# Designing a nanobody against a DUF2249 domain-containing protein from Thermoprotei

Target sequence: MTKYRLRVKSAKDLEDKLLVLRGGLKKDDRLEVILSNFYDLPKIPRILIKLGFSLIRAHELPNGDVVMEIVFRFPPRKV

Starting nanobody, numbered sequentially rather than by an antibody scheme: QVQLVESGGGLVQAGDSLRLSCAASGLTFIDYVMGWFRQAPGREREFVASINSAGTPTYGTDSVKGRFAISRDNAKNTMYLQMNSLKPEDTAVYYCAAISNRRGVERDLYWGQGTQVTVSS

This is the structural model for those sequences.
Amino acid sequence: MTKYRLRVKSAKDLEDKLLVLRGGLKKDDRLEVILSNFYDLPKIPRILIKLGFSLIRAHELPNGDVVMEIVFRFPPRKV
Amino acid sequence: QVQLVESGGGLVQAGDSLRLSCAASGLTFIDYVMGWFRQAPGREREFVASINSAGTPTYGTDSVKGRFAISRDNAKNTMYLQMNSLKPEDTAVYYCAAISNRRGVERDLYWGQGTQVTVSS
């Protein structure tokens, strides 16, 4: 079950949103992310790993947006 | 129109305390996760803390945990950041941020204009 659906304009937008929301997530919570800036796609894996998420699947929509399903795997331990 | 207005910044000495406030309007406050970010000159904006509608805080780094305390007063539509034992490295513009926690709502971050905190040695 998807907890949040996020539309993001950039890799930085995704990072900021996940940082604010992450404290309310539990392990295995699922998020759907719609990225409208295809050129930021290569930056996404590093952000997800840093913040404790795994990418489950991704696909391109007809309008060029990229839909990603991510799962929160590794809650922060020291912060 | 959503508005976030920070206040409480200023010039202080190392070891001093400051309390920042973020007054929110144009939103249903209890539906939002609130947060603080900061940006020092020449650096990327960094996450400081967030607080959900139930009052549960999350802190960005160990260096702010234990010195900074985020809180919110839902009756006053206001979030606070209590900053104790301030250090010169805490010098930055501090920004209030808000994001909806409701299902089916567009998830965009709202930003304040920022308040300057300067800590001199």

Every structure and binding outcome described here is a computed prediction, not a measurement.

## Trial 1: I99E

Binder Ile99, in CDR3, rests against the target's Lys17, Val20 and Leu21. Does I99E compromise binding relative to the template, our best design so far? Yes, predicted binding suffers, and the starting design remains the template. No reliable bound arrangement emerges, probably because a charged carboxylate is costly to bury against valine and leucine.

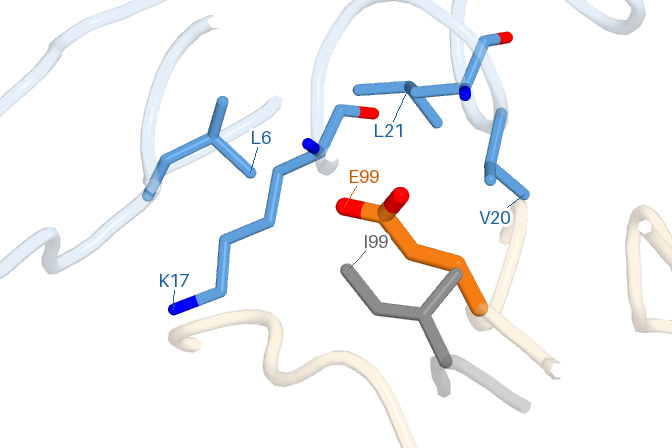
I99E, with the old side chain gray, the new one orange, and target Lys17, Val20 and Leu21 blue. Only one of the repeated predictions is pictured each time, with dashes for its possible hydrogen bonds; the text counts only contacts that most of the models share.

## Trial 2: S50T+T58K

In CDR2, Ser50 touches target Val20 and hydrogen-bonds to its backbone, while Thr58 meets target Gly23. Should we expect S50T+T58K to leave binding intact, or alter it? Alter it, much for the worse in the prediction. The binder has no dependable placement, and neither change can be blamed separately.

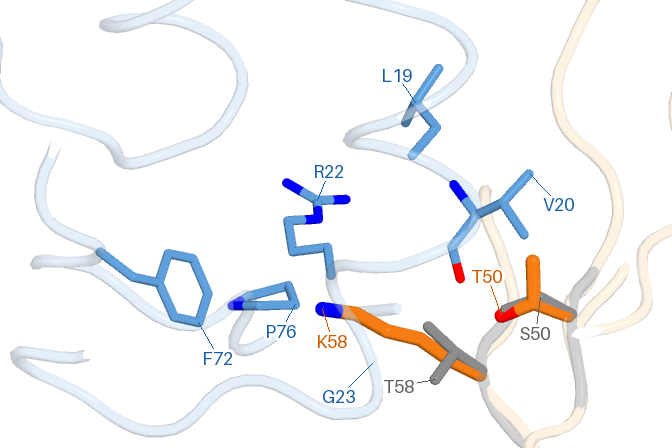
S50T+T58K overlaid on the template's pose, near target Val20 and Gly23.

## Trial 3: R103K

Arg103 in CDR3 makes no lasting target contact. If the R103K variant were made, would it lose grip? No, its grip is predicted to tighten, and the change joins the template. Lys103 lies against target Thr2 and Tyr4, and binder Gly104 gains a backbone-to-backbone hydrogen bond with target Lys3. Lysine's smaller tip may let the loop settle closer.

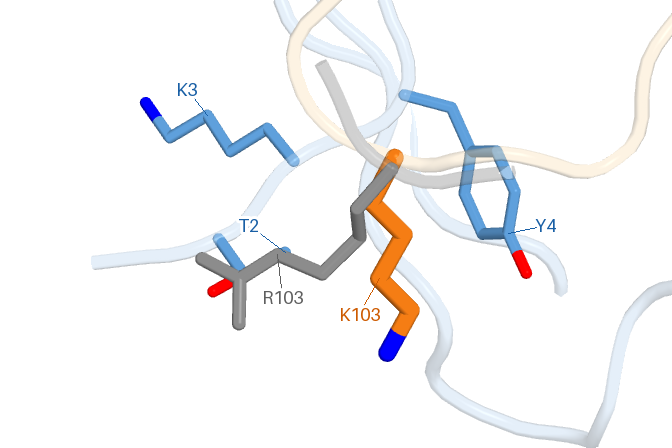
R103K beside target Thr2, Lys3 and Tyr4, with the old binder overlaid on the new pose.

## Trial 4: S50Y

Binder Ser50 now only grazes target Leu19, Val20 and Gly23. Does S50Y compromise binding relative to the template? Yes, predicted binding falls sharply. No convincing complex forms, suggesting that an aromatic ring lacks room against this helix.

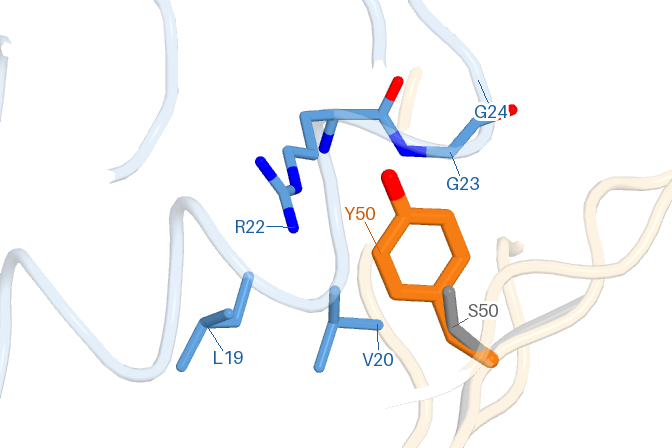
S50Y overlaid on the template's pose, near target Leu19, Val20 and Gly23.

## Trial 5: V33P

Val33 in CDR1 presses on target Val20. Should we expect V33P to preserve binding, or shift it? Predicted binding shifts far downward. Pro33 merely brushes target Val20 and Leu21. Binder Ser50 gains a hydrogen bond to target Leu19's backbone, but binder Asn101 loses those to target Tyr4 and Gly24. Proline, rigid and lacking a backbone NH, may distort the binding face.

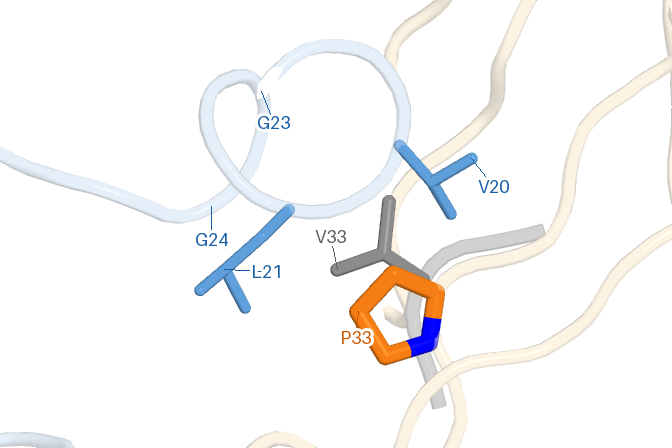
V33P beside target Val20 and Leu21.

## Trial 6: E106R

Glu106 in CDR3 forms a salt bridge with target Arg7. Does E106R cost us anything? Yes, much predicted binding is lost. The binder's position becomes uncertain, plausibly because two positive charges replace an attractive pair.

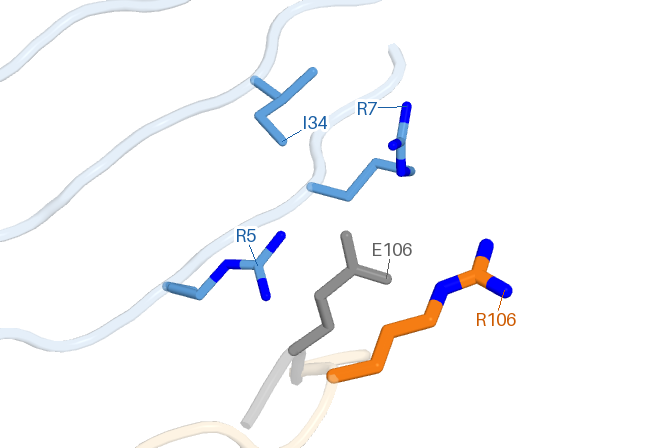
E106R beside target Arg5 and Arg7.

## Trial 7: S50L+L109I

Binder Ser50 skims the target helix, while Leu109 in CDR3 covers target Asp16, Lys17 and Val20. Would an S50L+L109I variant lose grip? Yes, its modelled grip loosens greatly, with no trustworthy placement. Extra bulk at 50 or altered branching at 109 could be responsible.

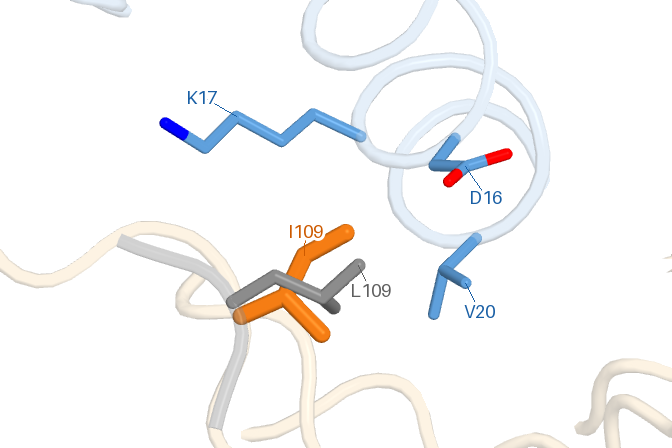
L109I overlaid on the template's pose, near target Asp16, Lys17 and Val20.

## Trial 8: V33Q+G35F

In CDR1, Val33 sits against target Val20, which binder Gly35 just reaches. Does V33Q+G35F compromise binding? Yes, severely in the prediction, leaving no clear binding mode. Glutamine may be too polar for this patch, or phenylalanine too large for a glycine's space.

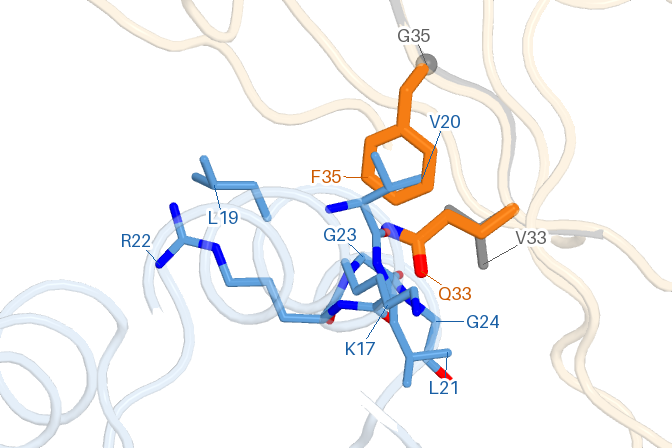
V33Q+G35F overlaid on the template's pose, near target Val20 and Leu21.

## Trial 9: S50R+K103Y

Binder Ser50 lightly touches the helix, and binder Lys103 lies along target Thr2 and Tyr4. Should we expect S50R+K103Y to leave binding intact? No, predicted binding is far worse, and the complex is poorly defined. Crowding at 50 would fit earlier trials, though Tyr103 may contribute.

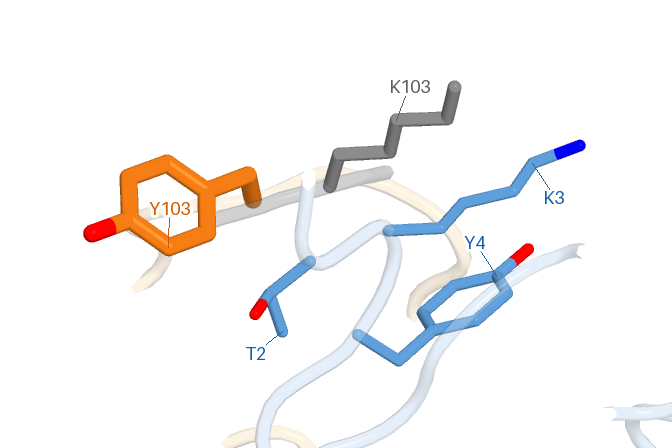
K103Y beside target Thr2, Lys3 and Tyr4.

## Trial 10: E106S

Binder Glu106 pairs with target Arg7. Does E106S cost us anything? Yes, predicted binding drops. Ser106 holds no stable contact. Despite new packing elsewhere, binder Asn101 loses its hydrogen bond to target Tyr4, and binder Asp108 its salt bridge to target Lys17. Removing the negative charge hurts less than reversing it, which suggests that charge pairing matters here.

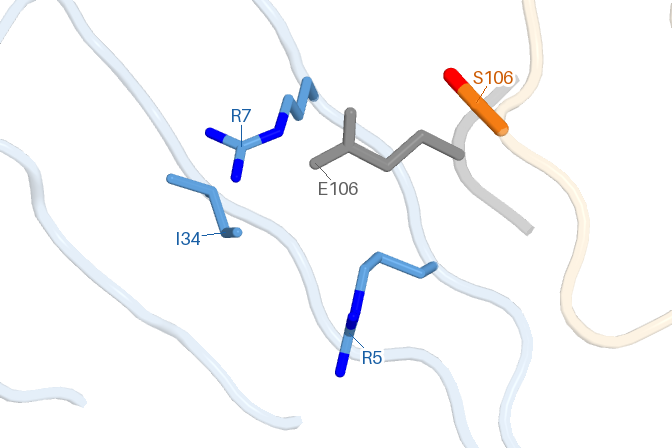
E106S beside target Arg5 and Arg7.

## Trial 11: T58W

Thr58 in CDR2 scarcely reaches target Arg22, Gly23 and Pro76. If the T58W variant were made, would it lose grip? No, its computed grip tightens, and the template takes on the change. Trp58 settles against target Arg22, Phe72 and Pro76. Its broad indole ring probably covers a surface that threonine cannot span.

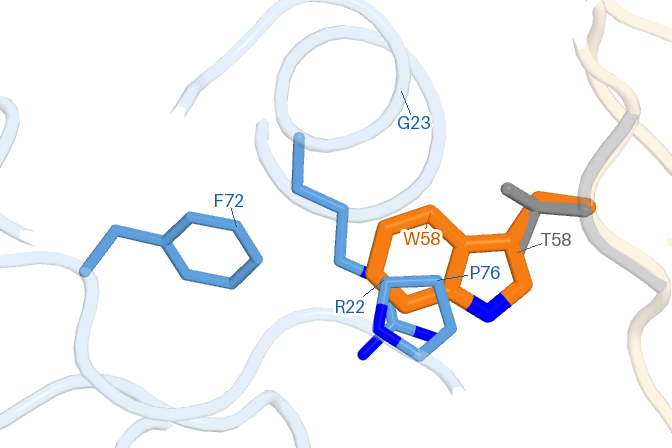
T58W beside target Arg22, Phe72 and Pro76.

## Trial 12: W58Q

Binder Trp58 now contacts target Arg22, Phe72 and Pro76. Does W58Q compromise binding relative to the template? Yes, predicted binding weakens. Gln58 makes only glancing contacts and misses Phe72, supporting the idea that the large ring supplies useful packing.

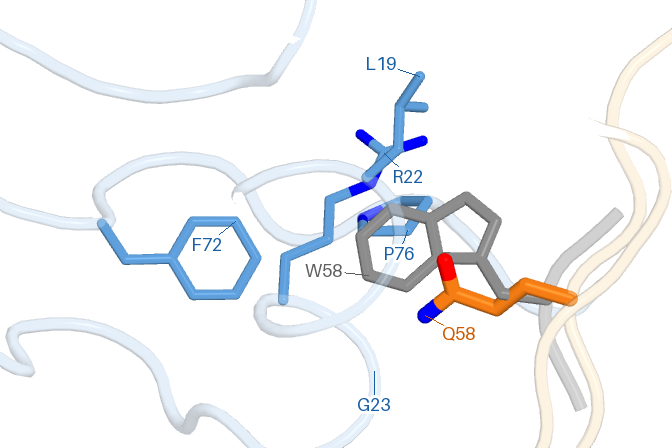
W58Q beside target Arg22, Phe72 and Pro76.

## Trial 13: V33T

Binder Val33 meets target Val20 and Gly23. Should we expect V33T to leave binding intact, or alter it? The prediction alters for the worse. Thr33 keeps only Val20, and binder Trp58 loses target Phe72. Threonine resembles valine in shape, so its polar hydroxyl is the likely liability.

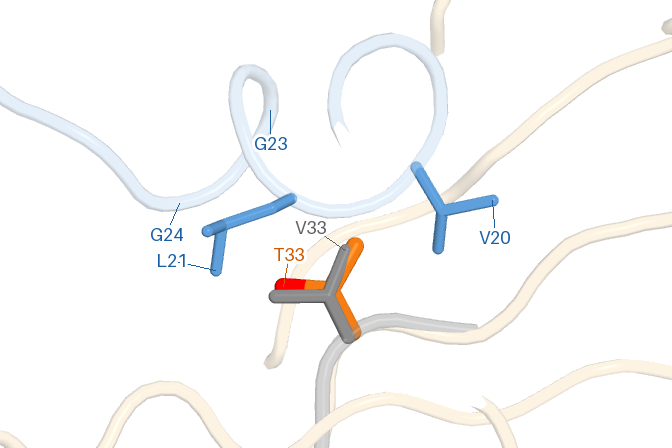
V33T beside target Val20 and Gly23.

## Trial 14: I99V

Binder Ile99 nestles among target Lys17, Val20 and Leu21. Does I99V cost us anything? Yes, modelled binding declines. Val99 retains Val20 and Leu21 but loses Lys17, suggesting that reach matters here as well as hydrophobicity.

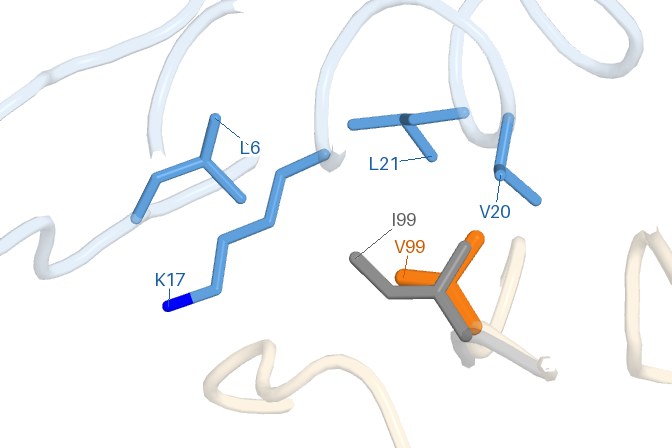
I99V beside target Lys17, Val20 and Leu21.

## Trial 15: S50Y

With Trp58 in the template, binder Ser50 still brushes target Leu19, Val20 and Gly23. Would S50Y lose grip in this setting? Yes, the predicted grip again loosens greatly, without a credible bound arrangement. Light contact apparently does not mean spare room.

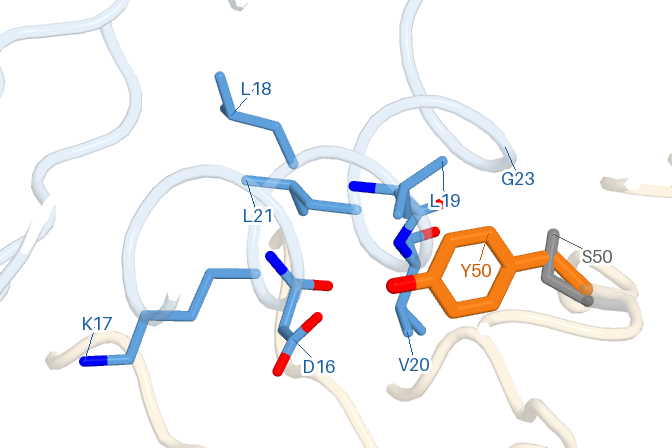
S50Y overlaid on the template's pose, near target Leu19, Val20 and Gly23.

## Trial 16: M34E

Met34 in CDR1 has only marginal contact with target Val20. Does M34E compromise binding? Yes, it is predicted to. Glu34 touches Val20 just as faintly, so the contacts do not explain the result. This position usually points into the nanobody's core, where a charge could disturb the fold.

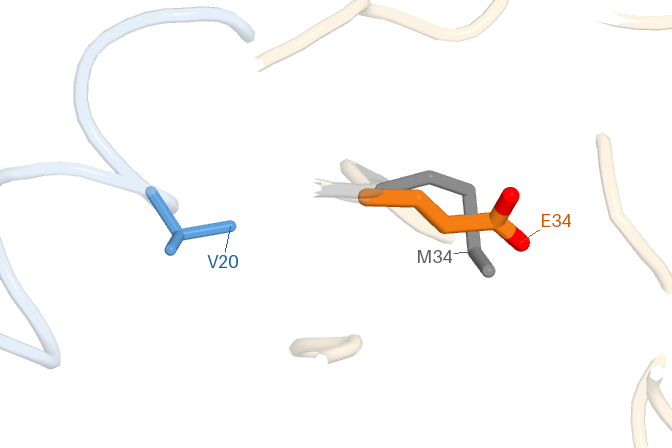
M34E beside target Val20.

## Trial 17: R102L+R107N

In CDR3, Arg102 grazes target Tyr4, while Arg107 touches target Leu6 and pairs backbone to backbone with target Arg5. Should we expect R102L+R107N to preserve binding, or shift it? Predicted binding becomes far better, and both changes enter the template.

Leu102 still only grazes Tyr4. Asn107 keeps the backbone pairing, adds a hydrogen bond to Arg5's backbone, and lies against Tyr4 and Arg5. Binder Ser50 closes onto target Val20, and binder Asp108 no longer sits near the like-charged target Asp13. Asparagine's short amide may suit the strand edge, and shedding positive charge may help beside the target's arginines, but neither change is tested alone.

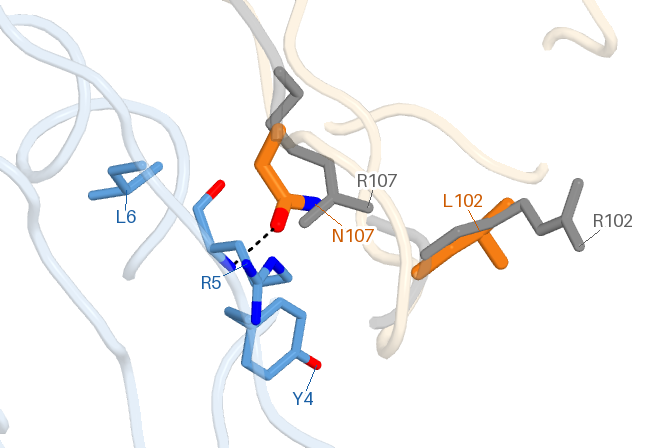
R102L+R107N beside target Tyr4, Arg5 and Leu6.

## Trial 18: L109P

Binder Leu109 spans target Asp16, Lys17 and Val20. Does L109P cost us anything? Yes, computed binding falls, despite contacts gained elsewhere. Pro109 keeps only Lys17, probably because its compact ring lacks leucine's reach.

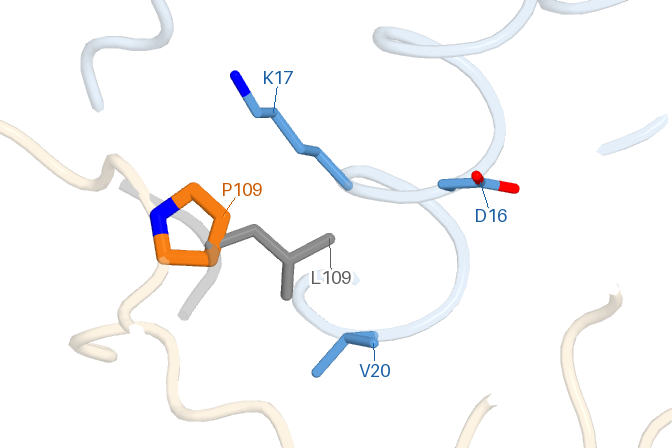
L109P beside target Asp16, Lys17 and Val20.

## What this target wants from a binder

The best design carries T58W+R102L+R103K+R107N and is predicted to bind far better than the start, with a confidently modelled interface.

Final sequence: QVQLVESGGGLVQAGDSLRLSCAASGLTFIDYVMGWFRQAPGREREFVASINSAGTPWYGTDSVKGRFAISRDNAKNTMYLQMNSLKPEDTAVYYCAAISNLKGVENDLYWGQGTQVTVSS

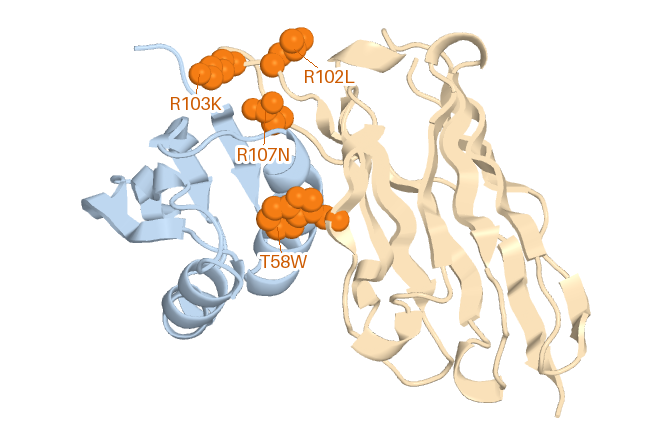
The final complex, with the target pale blue, the binder pale orange and changed side chains as orange spheres.

The predictions favor hydrophobic side chains fitted closely around the target helix at Val20: binder Val33, Ile99 and Leu109, accompanied by framework Phe37 and Phe47. In CDR2, they favor a small serine at 50 and a broad aromatic at 58, which finally rests on target Arg22 and Pro75.

Along the target's N-terminal strand, they favor a CDR3 that hydrogen-bonds to the backbone through Gly104 and Asn107, the latter introduced together with Leu102. They also favor complementary charges, with binder Glu106 facing target Arg7 and binder Lys103 reaching target Asp29.

They disfavor bulk at binder position 50, proline at 33 or 109, polarity at 33, negative charge at 34 or 99, a smaller side chain at 58 or 99, and removing or reversing the charge at 106.